Antibody substitutions against ribosomal protein uL30

The binder covers a patch of beta strands and adjoining loops on large ribosomal subunit protein uL30 from Micrococcus luteus. The strands offer small side chains and exposed backbone, while the loops and a nearby helix carry several positive charges.

The target sequence is: MFESTRKNIQPSDATLVITQTRGVTGSKQNHRDTLRSLGLKRIGHQVTRKADAVTVGMVNTVPHLVSVEEVNNG

The starting antibody Fv is: VH: QVQLVQSGAEVKKPGASVKVSCKAFGYTFTEYLIHWVRQAPGQGLEWVGWIIAETGVTRYAQKFQGRVTMTRDTSISTAYMELSRLRSDDTAVYYCARQPNTSDVPMDSWGQGTMVTVSS VL: DIQMTQSPSSVSASVGDRVTIACQASQYFDDFLNWYQQRPGKAPQLLIYAASTLFSGVPSRFSGSGSGTDFTLTINSLQPEDFATYYCQQEGELPFTFGGGTKLEIK

Backbone model:
């Protein structure tokens, strides 16, 4: 059994800083729609969101197109 | 007034390292990424990489992977690029440039450039 | 990597002329194409982004067009201050890449 190359993010009270790191050229429509729903329109675009279930679901749909940094408020 | 002010020119020998600074004025530093772009004398522009000011996360062009390190200090609104194991073809002007995190605008303000000369 | 090819590499023109500079990508990417102006001894300055959007403060004599792999920068009614080198740049994938530049010389 082989593990995924990327671990899914779980919902939490953390703040997520989400950055688009790849373009959408050649991507399926659901991936393009997911980036749009996150508010990401191009490479280098960044959004900050709570790690709620909806946001986590969107990020986990496009692990190859975004980078995610968790920021805890202490 | 938005401004990116870079450190002064450097002359280095092959095998040495150089660290260039880029201090931001007139805007909220963490709302932008910082790109580094270089230009060899008489040549075009070459993207080196970026650093996300808020998180410190970096991306480098593959040809620089393993030789470049980008850092920042948000308390003084300053980004840094360090290039190691210098060789003569690293001779170039090195620019920093900001990109807003949330708008469609790309690199909208550039530093004045830092000449790095590598010679034996 | 996406390679960007600019043509011509240089052009000589008179004040008042219309100049068109071409930029071609080695592969298709979404129309995140930027144009920069670089005056001698200065840092580049943003002119146009997203293929056709003028950056704030840029004179309306500059325009951009194109899509897919083929893009153009047009300067209508060339002015003496337009003496510079012009670069296109793609934002379709990392690493970002620039065209080789077009040097515009004013007769």

Nothing here is measured in a lab: both the structures and the effects of substitutions are computed. Binder residues are labelled heavy or light, and numbering runs sequentially along each chain. Each mutant is made from the running best and compared with it.

What happens with heavy N101I, S103D and P106G together in CDR-H3? Heavy N101 hydrogen bonds to target Q46, heavy S103 has a backbone hydrogen bond with target H45, and heavy P106 grazes target R42. Computed binding goes down sharply, and the starting design stays. The model cannot place this mutant confidently, so no contacts show which substitution is responsible.

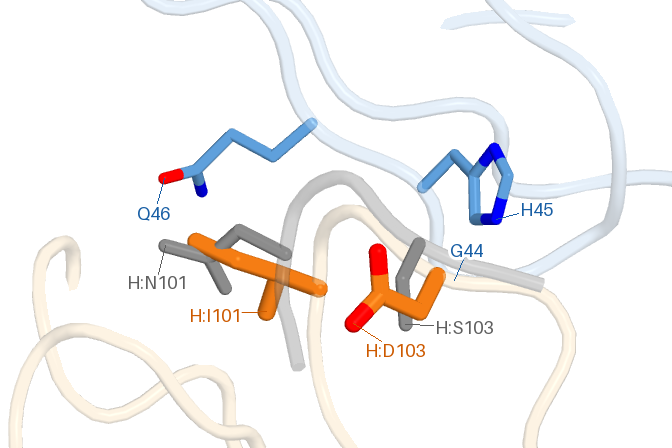
Heavy N101I and S103D near target G44, H45 and Q46, with old side chains gray, new ones orange and target residues blue. The close-ups each come from a single predicted structure, whose polar contacts are dashed; only those that persist from model to model count as bonds in the text.

How does a mutant with heavy T55S, heavy N101Y and light F29T fare? Heavy T55 rests against target V17 and E69, heavy N101 bonds to target Q46, and light F29 brushes target T25. Predicted affinity falls steeply, and the mutant is dropped. No reliable pose emerges. A bulky tyrosine might disrupt backbone pairing with target Q46, but its effect is not isolated.

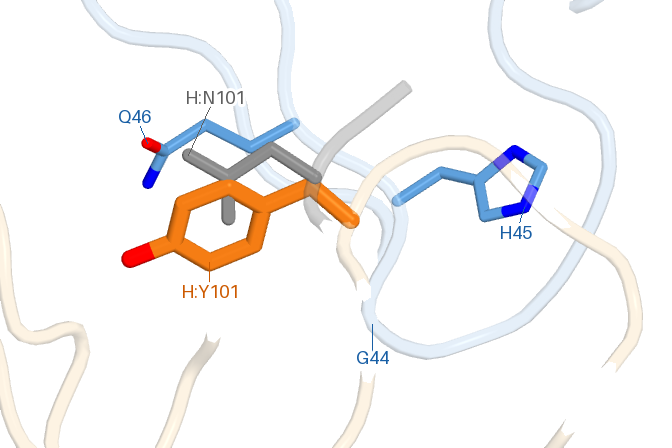
Heavy N101Y near target G44, H45 and Q46.

What about heavy T102D, S103D and P106G? Heavy T102 lightly touches target H45 and Q46, while the other two positions meet target H45 and R42. By the model, this mutant is far less likely to bind, and it is set aside. Its placement is again uncertain. Trading a rigid proline for glycine could loosen the loop, though either aspartate may also matter.

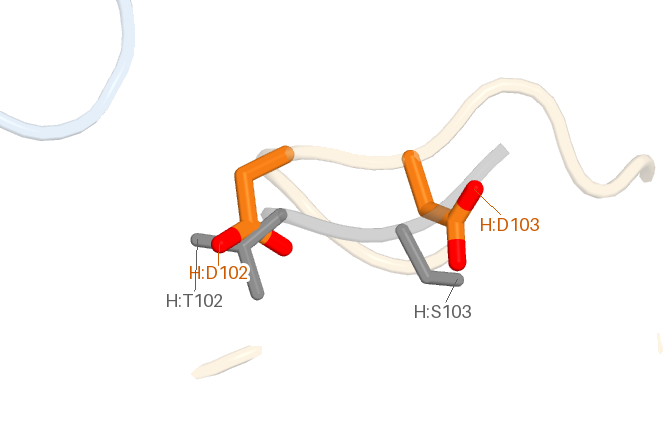
Heavy S103D and T102D, with the old binder laid onto the new pose.

What does heavy L33Q do in CDR-H1, where the leucine lies against target G44? Computed binding holds about level, so leucine stays. Glutamine keeps the packing and hydrogen bonds to the backbone of target G44. Other contacts appear too, but heavy Q99, N101 and S103 each lose a hydrogen bond, so gains and losses may cancel.

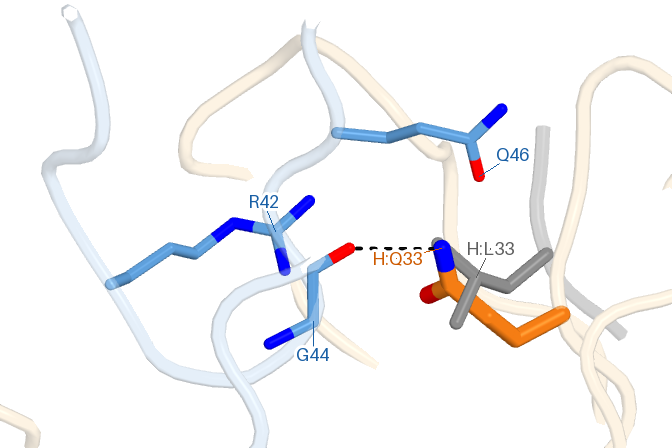
Heavy L33Q with target R42, G44 and Q46.

What follows from combining heavy I52V, heavy E54F and light D30E? In CDR-H2, heavy I52 sits against target T19, and heavy E54 skims target V17 and Q46. In CDR-L1, light D30 has a backbone hydrogen bond with target T25. Predicted affinity rises, making this the running best. Heavy V52 makes only faint contact, heavy F54 covers target V17, and light E30 meets target V24 and forms a salt bridge with target R32. Both the nonpolar packing and the charge pair plausibly help, but their shares cannot be separated.

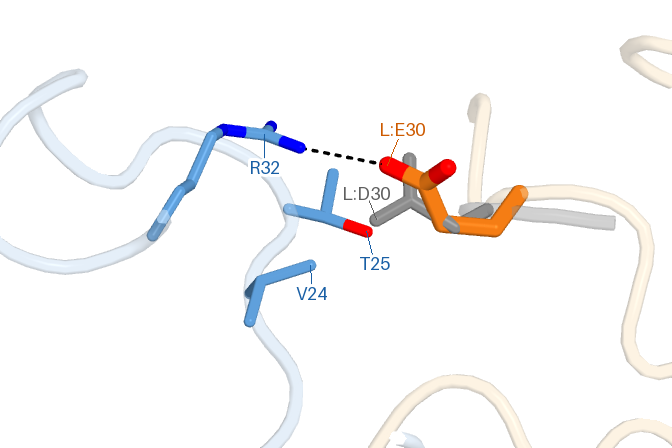
Light D30E with target V24, T25 and R32.

How do heavy V57L and light E30D compare? Heavy V57, in CDR-H2, contacts target E69, while light E30 engages target V24 and R32. Predicted affinity is about the same, and neither substitution is kept. The leucine lies against target T19 and S67, and the shorter aspartate retains the salt bridge but loses the packing. The two could be neutral or could offset each other.

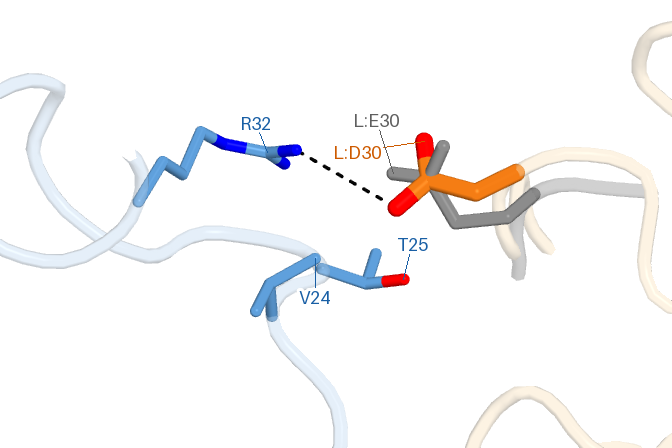
Light E30D with target V24, T25 and R32.

What is the effect of heavy V52S, where the valine only just reaches target T19 and Q46? Computed binding goes up, and serine joins the running best. It hydrogen bonds to target Q46, suggesting that a small polar group uses this space better than a loosely fitted nonpolar one.

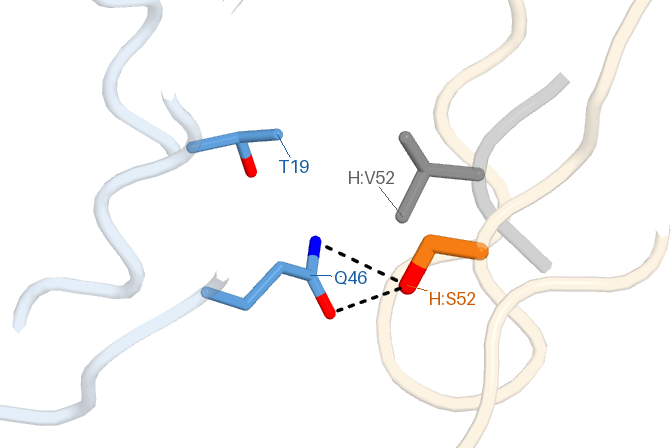
Heavy V52S with target T19 and Q46.

What happens with light Y28Q, which replaces a CDR-L1 ring leaning on target T25? The model finds the mutant about as likely to bind, and tyrosine remains. Glutamine scarcely reaches target T25, while heavy F54 and T55 gain contact with target F2. The ring may contribute little, or shifts elsewhere may compensate.

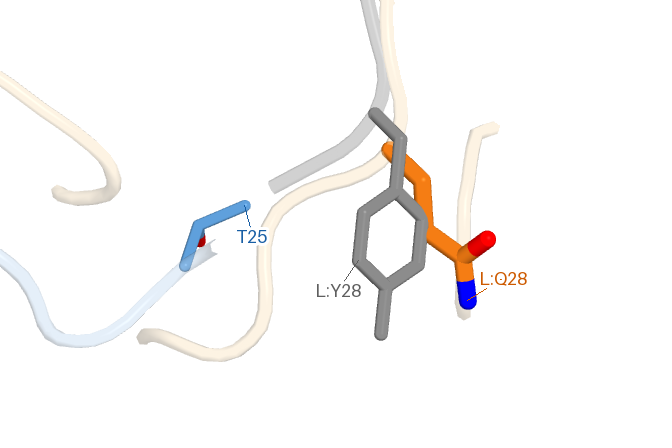
Light Y28Q with target T25.

And light F32D, in the same loop, where the phenylalanine presses against target R42? Predicted affinity falls a long way, so the substitution is discarded. An acid might seem a natural partner for arginine, but this aspartate makes no lasting target contact. It may be costly to strip water from a charge that finds no partner, or to add one near the acidic light E91.

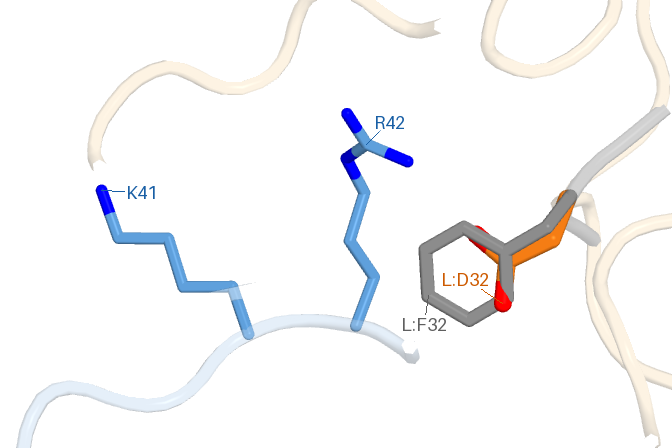
Light F32D with target K41 and R42.

What comes of heavy S52Y, F54V and S103L? Heavy S52 bonds to target Q46, heavy F54 covers target V17, and heavy S103 has its backbone bond with target H45. Computed binding goes down heavily, leaving the running best unchanged. With no trustworthy pose, crowding from the two enlarged side chains and lost packing from the ring are only possibilities.

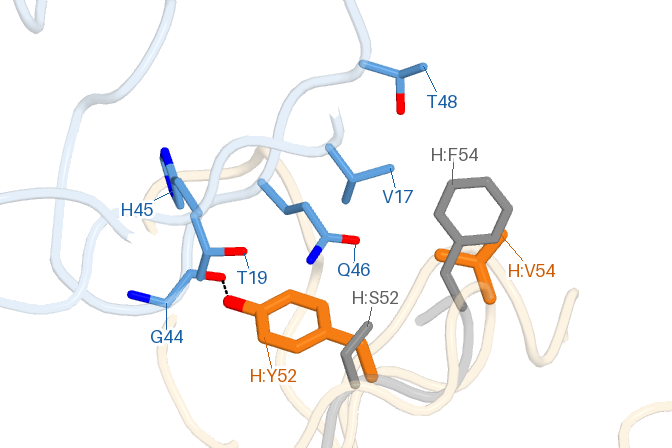
Heavy S52Y and F54V with target V17, T19, G44, H45, Q46 and T48.

How does light F32I fare in place of the ring against target R42? Predicted affinity hardly moves, and phenylalanine is retained. Isoleucine only grazes target K41 and R42, while CDR-H2 gains some packing and heavy Q99 loses a hydrogen bond. Since the ring can go, the trouble with aspartate probably lies in its charge or polarity.

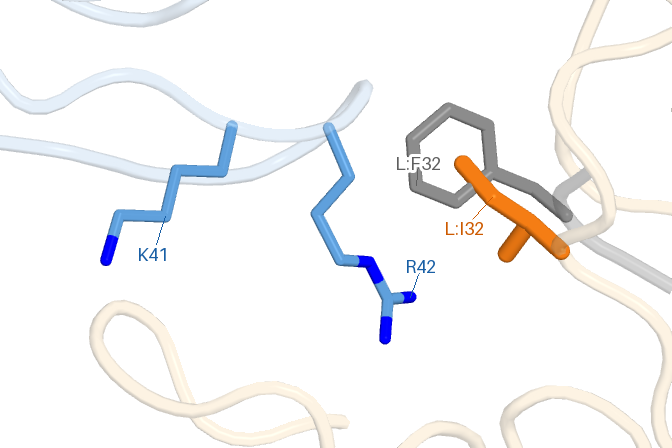
Light F32I with target K41 and R42.

What does heavy P106E do, now that the proline rests on target R42? Computed binding is essentially unchanged, and proline stays. Glutamate makes only slight contact with that arginine and forms no salt bridge, which may be why the opposite charge brings no benefit.

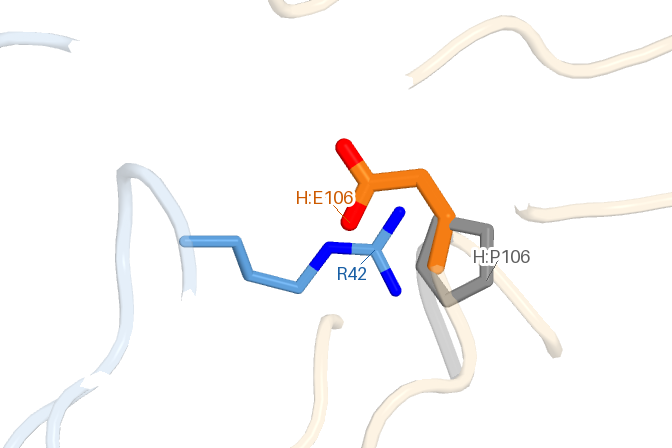
Heavy P106E with target R42.

What about heavy N101T? The asparagine pairs backbone to backbone with target Q46, packs against it and makes a further hydrogen bond to it. This mutant is more likely to bind, by the model, and becomes the running best. Threonine keeps the pairing and packing but gives up the further bond, while heavy V105 gains a backbone hydrogen bond with target R42. Threonine favors extended backbones, so it may steady the loop against the target strand.

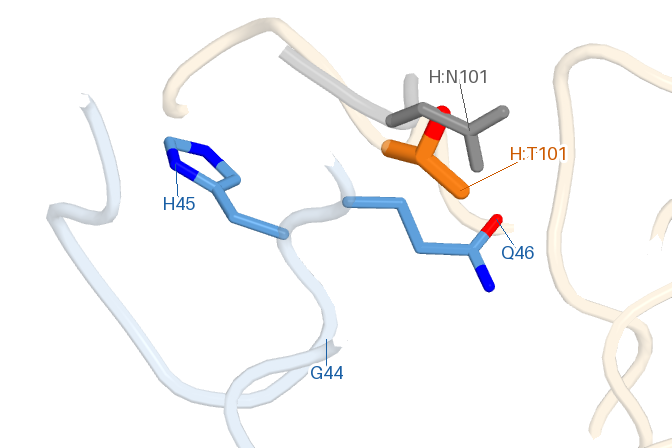
Heavy N101T with target G44, H45 and Q46.

What results from pairing heavy V57L with light F29I? The valine contacts target E69, and the phenylalanine brushes target T25. Predicted affinity rises, and both substitutions are kept. Heavy L57 settles against target T19 and S67, while light I29 remains marginal. Hydrogen bonds form from heavy T55 to target E69 and from light E30 to target T25. Light F32 gains contact with target V24, and heavy W50 leaves target I43 and G44. A broader adjustment of the fit may be responsible. Heavy V57L brings no net gain when paired with light E30D, so it cannot take sole credit here.

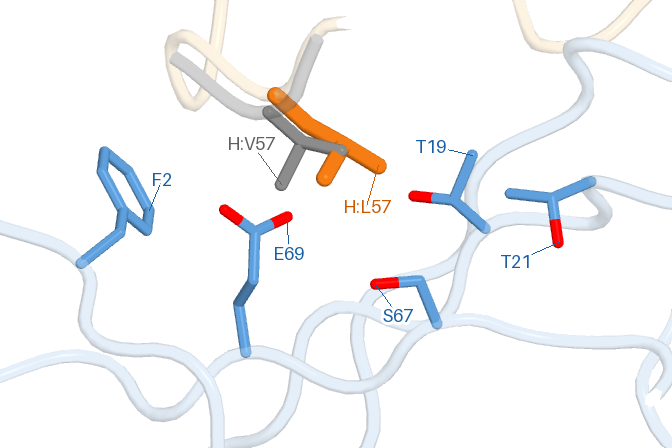
Heavy V57L with target F2, T19, T21, S67 and E69.

This last mutant is the best overall, with a confidently modelled interface and computed binding far above the start. It carries heavy I52S, E54F, V57L and N101T, plus light F29I and D30E.

Its sequence is: VH: QVQLVQSGAEVKKPGASVKVSCKAFGYTFTEYLIHWVRQAPGQGLEWVGWISAFTGLTRYAQKFQGRVTMTRDTSISTAYMELSRLRSDDTAVYYCARQPTTSDVPMDSWGQGTMVTVSS VL: DIQMTQSPSSVSASVGDRVTIACQASQYIEDFLNWYQQRPGKAPQLLIYAASTLFSGVPSRFSGSGSGTDFTLTINSLQPEDFATYYCQQEGELPFTFGGGTKLEIK

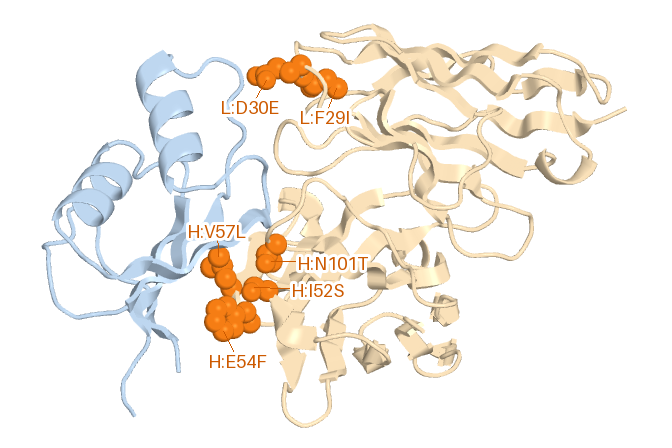
The whole final complex, with the target pale blue, the binder pale orange and side chains that differ from the start as orange spheres.

Along the target's strands, the predictions favor small hydroxyl-bearing residues beside target Q46: serine at heavy 52 for a hydrogen bond, and threonine at heavy 101, where the backbones pair. Each is supported by a single substitution. They also favor an aromatic ring at heavy 54 over target F2 and V17, and leucine at heavy 57 against target T19 and S67, though that evidence comes from combinations.

On the basic side, the favored design pairs light E30 with target R32, light E91 with target R42, light E93 with target R22, and heavy D104 with target K41 and R42. Light L94 and F96 add nonpolar packing on target I43. The predictions favor keeping light 32 nonpolar and avoiding aspartate there. They also suggest caution with bulky residues at heavy 52 or 101 and with replacing heavy S103, although those changes appear only in mutants with several substitutions.